The target was a phosphoribosyltransferase from Actinomycetes.

Target sequence: MPETLAPTIPAPFAARTVERLSVPETSRRERVIHSLDGLEQPVRMADLTSAGQELWKKSNEEMELGPIDYLLGLDAGGIIPTLALAQAAGLPYKIAWKLHLPLEGMVQFSEPHARRTDVYAYGITRGSRVLIVDDEITTGETLANLTQRLRGAGAIPLGAVCLVEDKRHAGRHRLAGLGLPLTSLHSIQADR

Starting binder sequence: SNPYLAFTPEEREARKQTLRDDAAEIPGEIAKNFPENVEEFRQHMRAQDPGMSEAELARLVREFAEGLAAQTARVYKRQMQDLLDEYQEIEAAE

In silico complex, binder last:
Amino acid sequence: MPETLAPTIPAPFAARTVERLSVPETSRRERVIHSLDGLEQPVRMADLTSAGQELWKKSNEEMELGPIDYLLGLDAGGIIPTLALAQAAGLPYKIAWKLHLPLEGMVQFSEPHARRTDVYAYGITRGSRVLIVDDEITTGETLANLTQRLRGAGAIPLGAVCLVEDKRHAGRHRLAGLGLPLTSLHSIQADR
Amino acid sequence: SNPYLAFTPEEREARKQTLRDDAAEIPGEIAKNFPENVEEFRQHMRAQDPGMSEAELARLVREFAEGLAAQTARVYKRQMQDLLDEYQEIEAAE
Repeated sequence: MPETLAPTIPAPFAARTVERLSVPETSRRERVIHSLDGLEQPVRMADLTSAGQELWKKSNEEMELGPIDYLLGLDAGGIIPTLALAQAAGLPYKIAWKLHLPLEGMVQFSEPHARRTDVYAYGITRGSRVLIVDDEITTGETLANLTQRLRGAGAIPLGAVCLVEDKRHAGRHRLAGLGLPLTSLHSIQADR
Repeated sequence: SNPYLAFTPEEREARKQTLRDDAAEIPGEIAKNFPENVEEFRQHMRAQDPGMSEAELARLVREFAEGLAAQTARVYKRQMQDLLDEYQEIEAAE
């Protein structure tokens, strides 16, 4: 029976951890993989759209957002959820890239790994009301650094949203210490 | 329903201890971070306009600090309630 005319029922968002087969210069052997990363199967647009709508709905339920000027997603894992959320919310987006370019309004922050990779957002102006988007939050150090740099530039980070929160780490409470709310679509539970 | 039914008693107690530690640490982190954010904002505004009057700078800093304080209070209240709710869910599984 052809399925082309039947309603598509989106699959629920799912995530799990796997051990990496080769680990370059990082200390982490585990990687979170999820139903929107395109690793194991092609991603259906219905699933992406559904996850974006669910994340947007949850964000409004959990955060007092007010007006948002744009989403700010992080290179590279934040790009997919940023697009899904932008579509659901009807919002424009920007991406913070690992590209050092001669563009105005630069905000630079560092990922906290031993290799320390600089990340750059451009066109950041005073008063910009920004919702930050990433795929996974663990320690929250990257988002904490970004939040402090945005505030120092006069922008207003309203909160952060992510696909996966790893509650085996204290990222949420680190962000609460900065006054930044966090909404996650899925969480990995603490088991200790 | 209650995910903590699958935990051992030792795992439940460890999670409860983490929740207590988180609750105890957040006020100190707020107290540390808030003045640092306000001072970084002040320095940035002055750097962008070195000729800005002290009165205008003070006004901008006050508005920033008031907004940040309001956001911080909302986040703190929600985070504390979430920690308590999880703690009580663990106790319900015991």

Every structure and outcome here reflects a computed view of the interface, not a laboratory measurement.

## Mutant 1

The starting binder received Glu11Asn/Glu29Ala/Arg74Val. Glu11 and Glu29, in helix 1, grazed target Arg192 and Gly177 respectively, while Arg74, in helix 2, formed a salt bridge with target Glu64. Modelled in complex with the target, this mutant was seemingly a stronger binder, and it became the incumbent. Asn11 lay against target Asp191 and Arg192 and hydrogen-bonded to the latter's backbone, which may have outweighed the lost salt bridge.

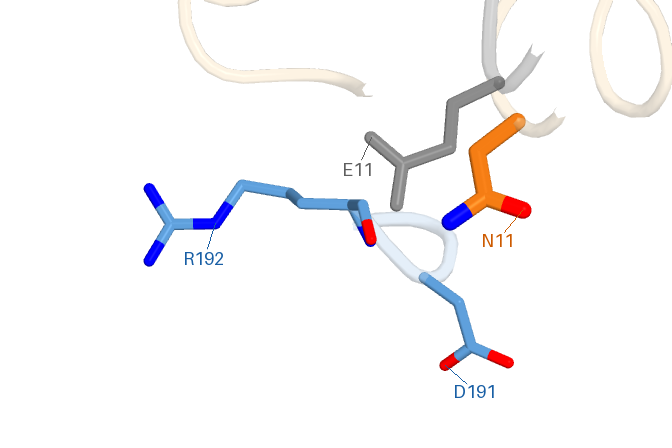
Glu11Asn beside target Asp191 and Arg192, with the old side chain gray, the new one orange and target residues blue. Here and below, any dashes link polar atoms that lie close in one sampled model; the description keeps to bonds found in a majority of the models.

## Mutant 2

Ile26Asn/Glu40Asp altered helix 1, where Ile26 rested on target His173 and Glu40 paired with target Arg149. The combination was a large predicted loss for binding. No reliable bound arrangement emerged, so any explanation is tentative, but polar asparagine may have substituted poorly for isoleucine against the histidine ring.

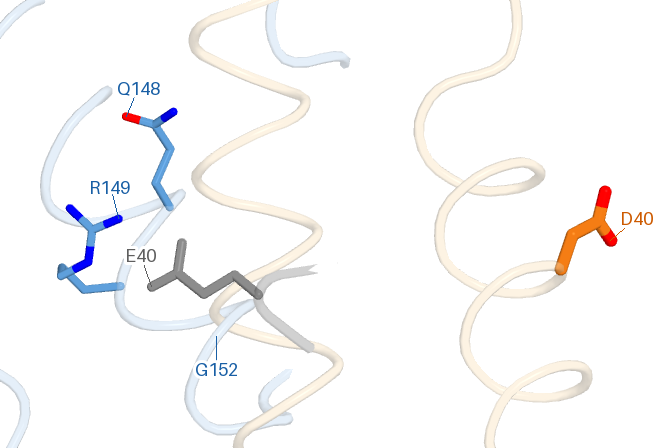
Glu40Asp, overlaid on the incumbent's pose, near target Gln148, Arg149 and Gly152.

## Mutant 3

Phe7Met/Ile30Met replaced a loop residue touching target Ala190, Asp191 and Arg192, and a helix 1 residue touching target Gly177. With these replacements, the binder was predicted to bind less avidly. Met30 kept its contact, but Met7 only brushed the target's tail, and binder Thr72 left target Gly179. Flexible methionine perhaps supported the interface less well than the stiffer originals.

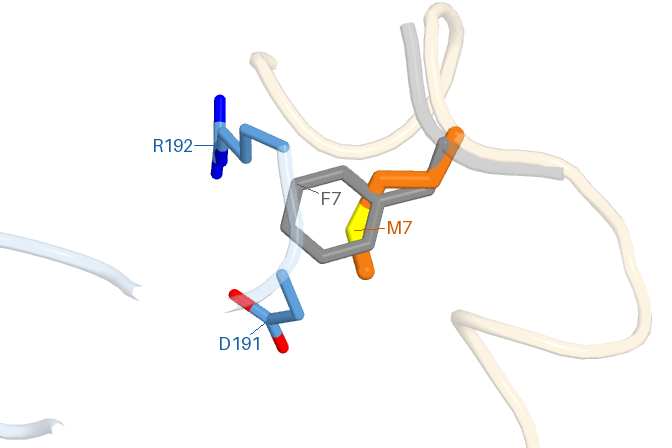
Phe7Met near target Asp191 and Arg192, with the old binder overlaid on the new pose.

## Mutant 4

Asp22Leu/Glu40Pro removed helix 1 side chains that hydrogen-bonded to target His173 and formed a salt bridge with target Arg149, respectively. The modelled mutant appeared a far weaker binder and could not be placed with confidence. Leucine cannot supply that hydrogen bond, and proline, lacking a backbone amide hydrogen, may have disturbed the helix.

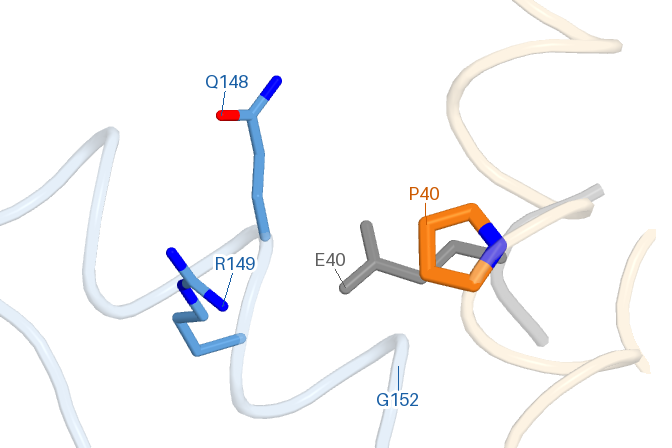
Glu40Pro near target Gln148, Arg149 and Gly152.

## Mutant 5

Next came Asn11Trp/Gln71Met/Gln79Trp. Asn11 engaged the target's tail. In helix 2, Gln71 hydrogen-bonded to the backbone of target Pro157, Leu158 and Gly179, and Gln79 to target His173. The set was a heavy computed loss for binding, with no dependable complex. Methionine resembles glutamine in length but lacks its amide, so it probably left target backbone groups unpaired; either tryptophan could also have caused crowding.

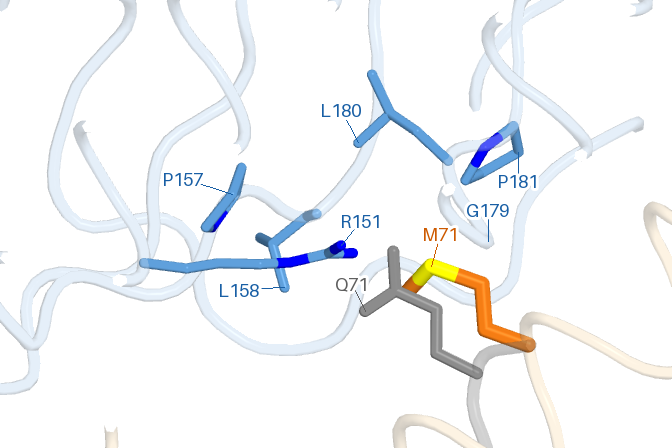
Gln71Met among target Arg151, Pro157, Leu158 and Gly179 to Pro181.

## Mutant 6

Ala29Gln/His44Glu changed helix 1. Ala29 skimmed target Gly177, while His44 touched target Gly152 and Ala153, hydrogen-bonding to the glycine's backbone. With this pair, the binder was expected to hold the target less tightly. Gln29 remained marginal, and Glu44 kept only the packing against target Gly152. A carboxylate cannot donate a hydrogen bond to a backbone carbonyl, which may explain the decline.

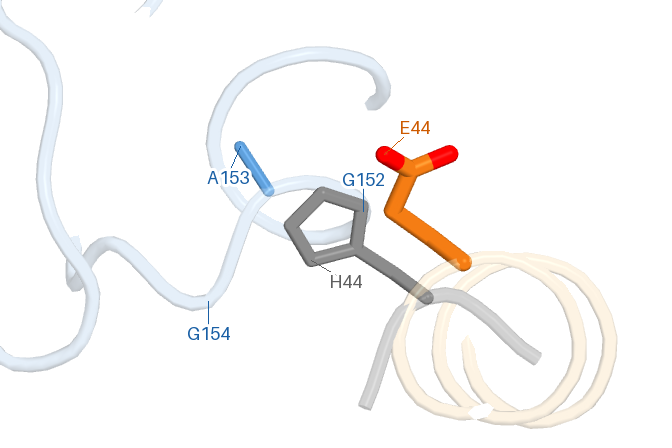
His44Glu beside target Gly152, Ala153 and Gly154.

## Mutant 7

Tyr4Arg/Gln71Ile/Leu83Gln affected a loop tyrosine without a steady partner, the glutamine bonded to the target's backbone, and a helix 2 leucine against target His173. In the model, this mutant seemed much weaker and found no convincing placement. Losing the amide at position 71 was again a plausible cause, although the other replacements could have contributed.

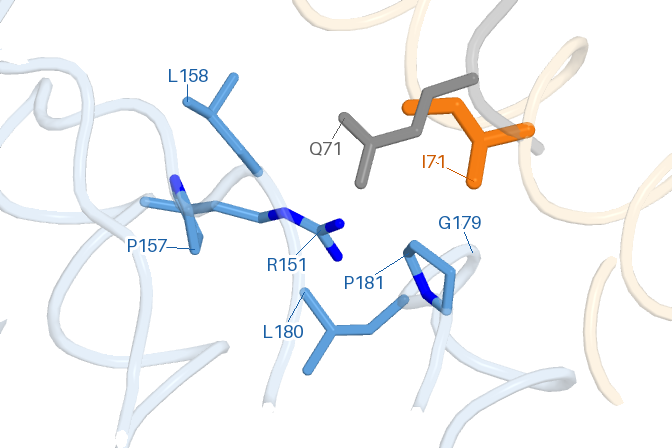
Gln71Ile, overlaid on the incumbent's pose, near target Pro157, Leu158 and Gly179.

## Mutant 8

Ile30Phe/Gln71Leu enlarged the residue against target Gly177 and put another hydrocarbon in place of the backbone-bonding glutamine. The result was a severe predicted loss for binding, with the bound geometry uncertain. Leucine presumably shared the shortcoming of methionine and isoleucine at position 71, while phenylalanine may have been too bulky at position 30.

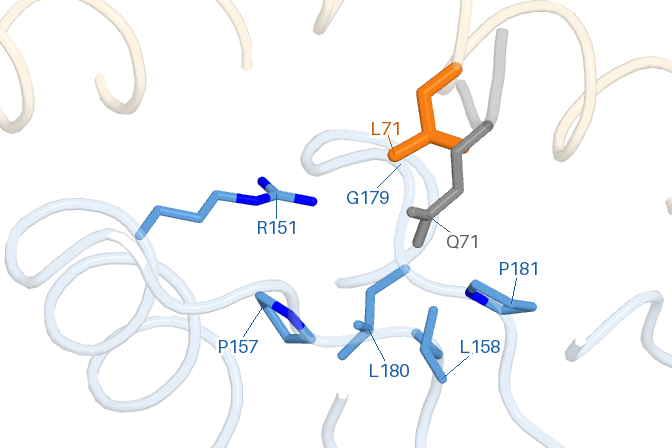
Gln71Leu among target Arg151, Pro157, Leu158 and Gly179 to Pro181.

## Mutant 9

Ile30Met/Met45Gln/Gln71Asn revisited those contacts with target Gly177 and the nearby backbone, and also changed Met45, which leaned from helix 1 on target Arg126. The prediction suggested less avid binding. Met30 gained a main-chain hydrogen bond with target Gly177 and Gln45 bonded to target Arg126, but binder Thr72 lost its contact. Of the glutamine's hydrogen-bond partners, Asn71 retained only target Gly179. The shorter amide apparently did part of the job, consistent with a milder loss than in mutants with nonpolar residues there.

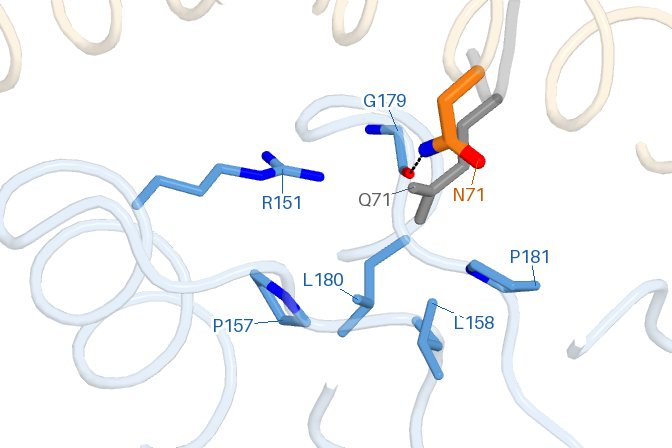
Gln71Asn among target Arg151, Pro157, Leu158 and Gly179 to Pro181.

## Mutant 10

In Ala6His/Phe7Glu/Phe41Asp, the original loop residues Ala6 and Phe7 had respectively grazed and packed against the target's tail, while Phe41 in helix 1 had covered target Gly154. The modelled mutant was seemingly a far poorer binder, without a trustworthy placement. Exchanging aromatic rings for acids probably sacrificed packing and introduced charges that are costly to bury.

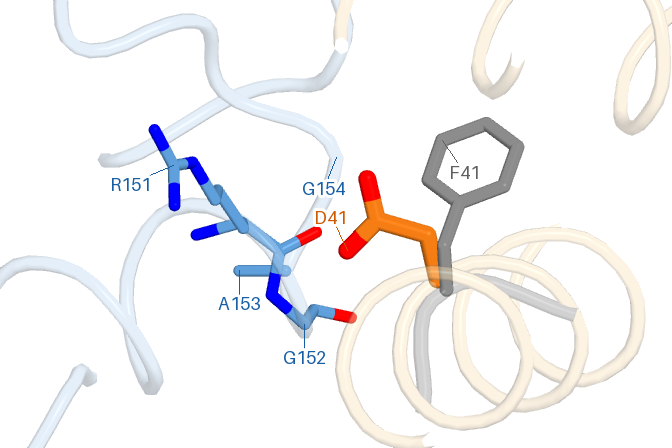
Phe41Asp, overlaid on the incumbent's pose, beside target Arg151 to Gly154.

## Mutant 11

Ala29Glu/Val74Arg/Gln79Tyr was made in the incumbent, still mutant 1. Ala29 and Val74 scarcely reached the target, whereas Gln79 touched target Arg172 and Ala176 and bonded to target His173. The set was a predicted gain for binding and was carried forward. Glu29 stayed peripheral, Arg74 restored the salt bridge to target Glu64, and Tyr79 kept the glutamine's interactions while also packing against the histidine. The ring, the salt bridge or both may have helped.

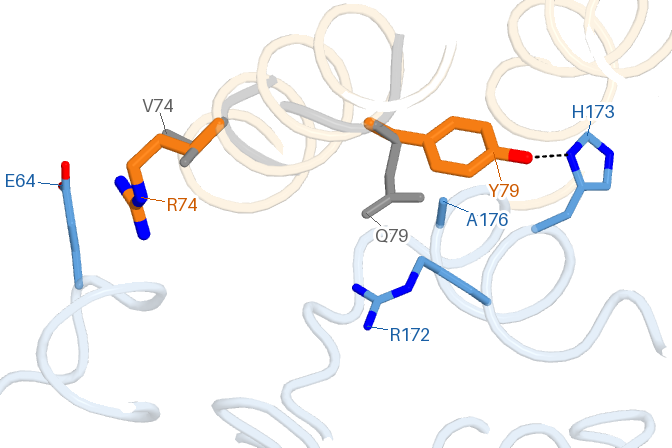
Gln79Tyr and Val74Arg with target Glu64, Arg172, His173 and Ala176.

## Mutant 12

Arg15Glu/Glu25Asp/Leu68Phe spanned both helices. Arg15 lightly touched target Lys167 and Ala190, Glu25 hydrogen-bonded to target His173, and Leu68 brushed target Arg151 and Leu178. With these replacements, the binder was expected to bind far less avidly. Glu15 and Asp25 had no steady partners, and Phe68 pressed on target Arg151. The binder shifted, its N-terminus meeting target Lys167 and Arg168 as Asn11 released target Arg192. The shortened acid or the added bulk might have unseated it.

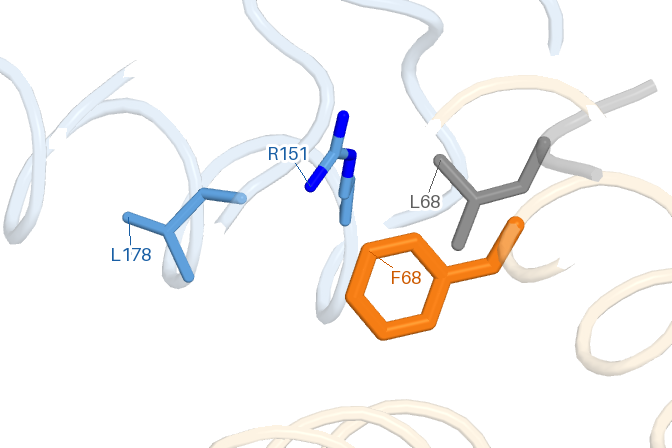
Leu68Phe beside target Arg151 and Leu178.

## Mutant 13

Phe7Arg/Leu68Glu/Tyr79Gln removed the rings lying on the target's tail and on target Arg172, His173 and Ala176, along with the leucine near target Leu178. As modelled, this mutant looked a much weaker binder, and its position was unresolved. Gln79 had been tolerated earlier, so the new charges at positions 7 and 68 were likelier causes.

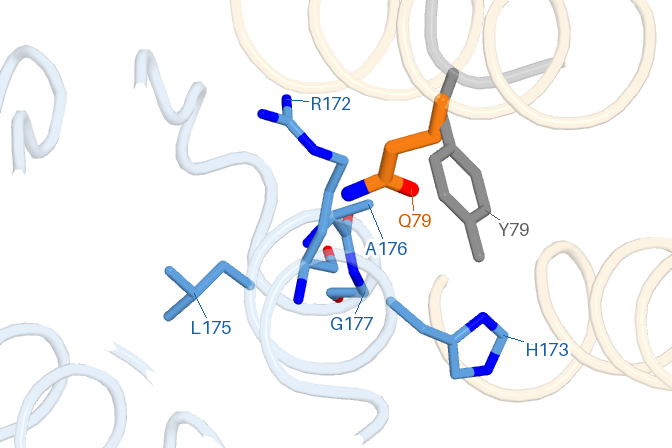
Tyr79Gln, overlaid on the incumbent's pose, near target Arg172, His173 and Ala176.

## Mutant 14

Ile26Pro/Leu68Phe/Tyr79Phe changed the same leucine and tyrosine, plus the isoleucine against target His173 and Ala176. This was a large computed loss for binding. Pro26 hardly reached the histidine, Phe79 kept its packing without the hydrogen bond, and Phe68 lay against target Arg151 and Leu178. Proline may have distorted helix 1, though the missing hydroxyl and the bulk of Phe68 could also have mattered.

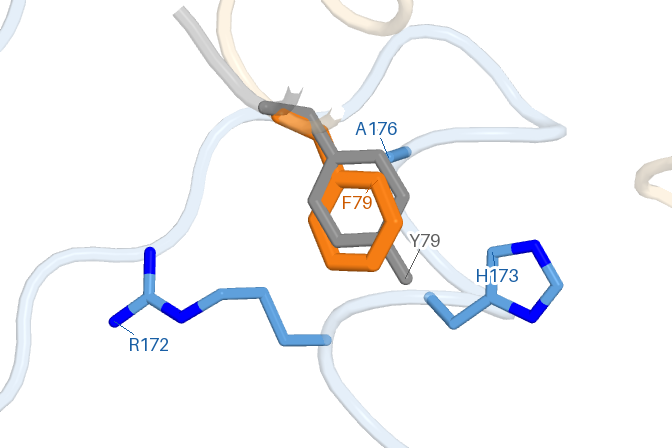
Tyr79Phe beside target Arg172, His173 and Ala176.

## Mutant 15

Glu40Ile/His44Gly altered neighbouring turns of helix 1. In the incumbent, Glu40 only skimmed target Gln148 and Gly152, and His44 rested on target Gly152 and Ala153. With this pair, the binder was predicted to bind more avidly, and it became the new incumbent. Ile40 packed against target Gln148, while Gly44 made little contact. Binder Asn37 gained contacts with target Gln148 and Arg151, and binder Met45 with target Gly154. Removing the histidine perhaps let the helix settle closer, but neither replacement was tested alone.

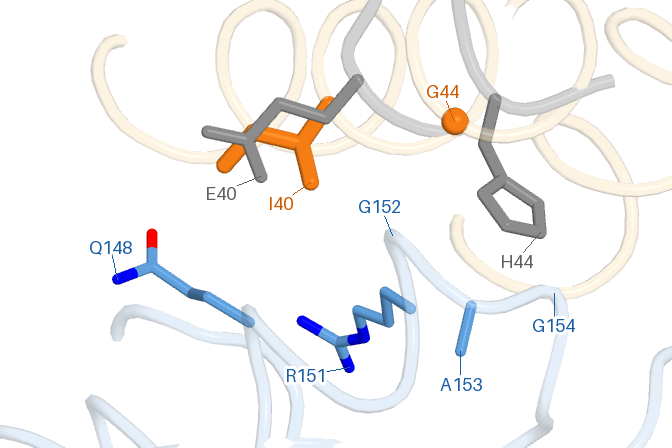
Glu40Ile and His44Gly with target Gln148 and Arg151 to Gly154.

## Mutant 16

Asn11Glu/Asn37Asp/Glu91Leu followed. Asn11 held the target's tail, Asn37 hydrogen-bonded to target Gln148 and Arg151, and Glu91, late in helix 2, had no steady partner. The modelled mutant seemed no different as a binder and was not kept. Neither Glu11 nor Leu91 engaged the target steadily, but Asp37 formed a salt bridge with target Arg151. Either that offset the lost tail contact, or position 11 mattered little.

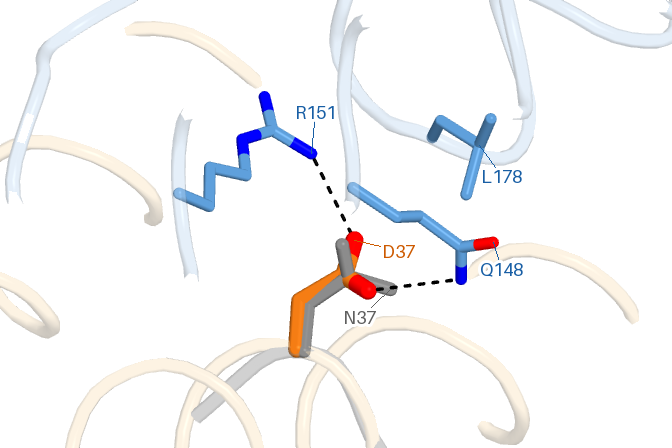
Asn37Asp near target Gln148, Arg151 and Leu178.

## Mutant 17

Ile40Glu/Arg74Gln replaced the isoleucine on target Gln148 and the arginine paired with target Glu64. The combination was essentially binding-neutral in the prediction, so the incumbent stayed. Glu40 formed a salt bridge with target Arg149 and Gln74 hydrogen-bonded to target Glu64, while binder Asn37 released target Gln148. The new interactions apparently balanced those lost.

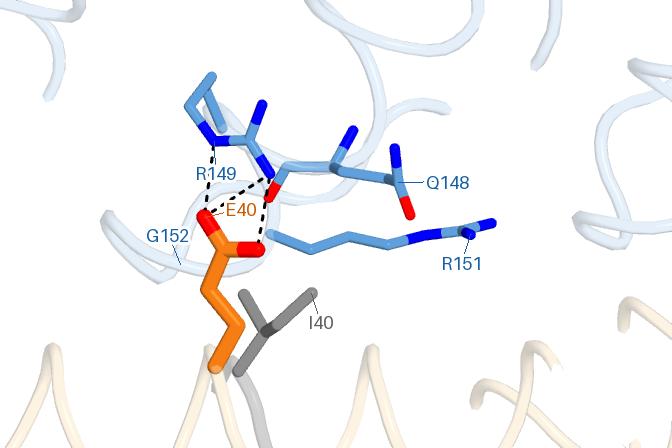
Ile40Glu near target Gln148, Arg149, Arg151 and Gly152.

## Mutant 18

Asn11Gln/Ile26Val lengthened the amide at target Asp191 and Arg192 and shortened the side chain on target His173 and Ala176. The binder was expected to bind much as before, and the incumbent stood. Gln11 still bonded to the backbone of target Arg192, and Val26 still touched target His173. These conservative replacements gave up some packing but seemingly preserved the chemistry that mattered.

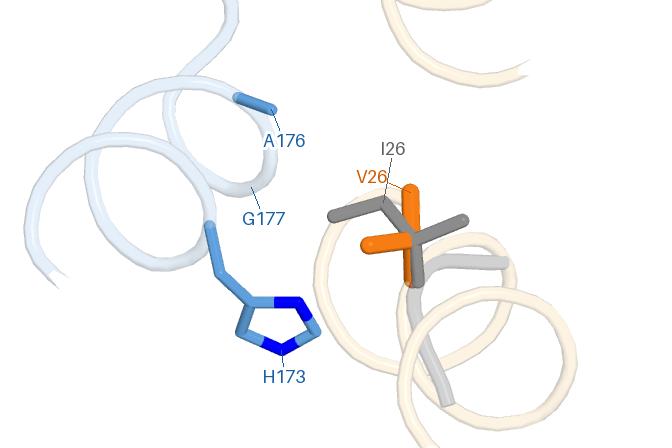
Ile26Val beside target His173, Ala176 and Gly177.

## What the predictions favored

The best design was mutant 15, which differed from the start by Glu11Asn/Glu40Ile/His44Gly/Gln79Tyr. It was predicted to bind far better than the start, through a confidently modelled interface.

Final binder sequence: SNPYLAFTPENREARKQTLRDDAAEIPGEIAKNFPENVEIFRQGMRAQDPGMSEAELARLVREFAEGLAAQTARVYKRYMQDLLDEYQEIEAAE

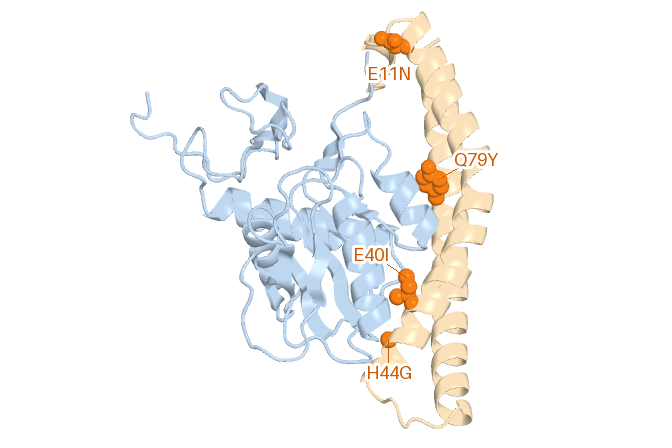
The final complex, with the target pale blue, the binder pale orange and side chains differing from the start as orange spheres.

Because replacements always came in groups, preferences at single positions remain inferences. The predictions most consistently favored binder Gln71, whose amide reached the backbone of target Pro157 and Gly179. Nearby, binder Val75, never varied, packed against target Ala176 and Gly179 to Pro181. Around target His173, they favored a branched hydrophobic residue at binder position 26, with Glu25 and Tyr79 supplying hydrogen bonds. They also favored binder Phe7 on the target's tail, Ile30 on target Gly177 and Phe41 on target Gly154.

Other binder positions allowed more choice: asparagine or glutamine at 11, asparagine or aspartate at 37, isoleucine or glutamate at 40 alongside glycine at 44, and arginine or glutamine at 74. The predictions disfavored mutants with nonpolar residues at 71, proline within helix 1, charges in place of the interface phenylalanines, methionine or phenylalanine at 30, glutamate at 44, or phenylalanine or glutamate at 68.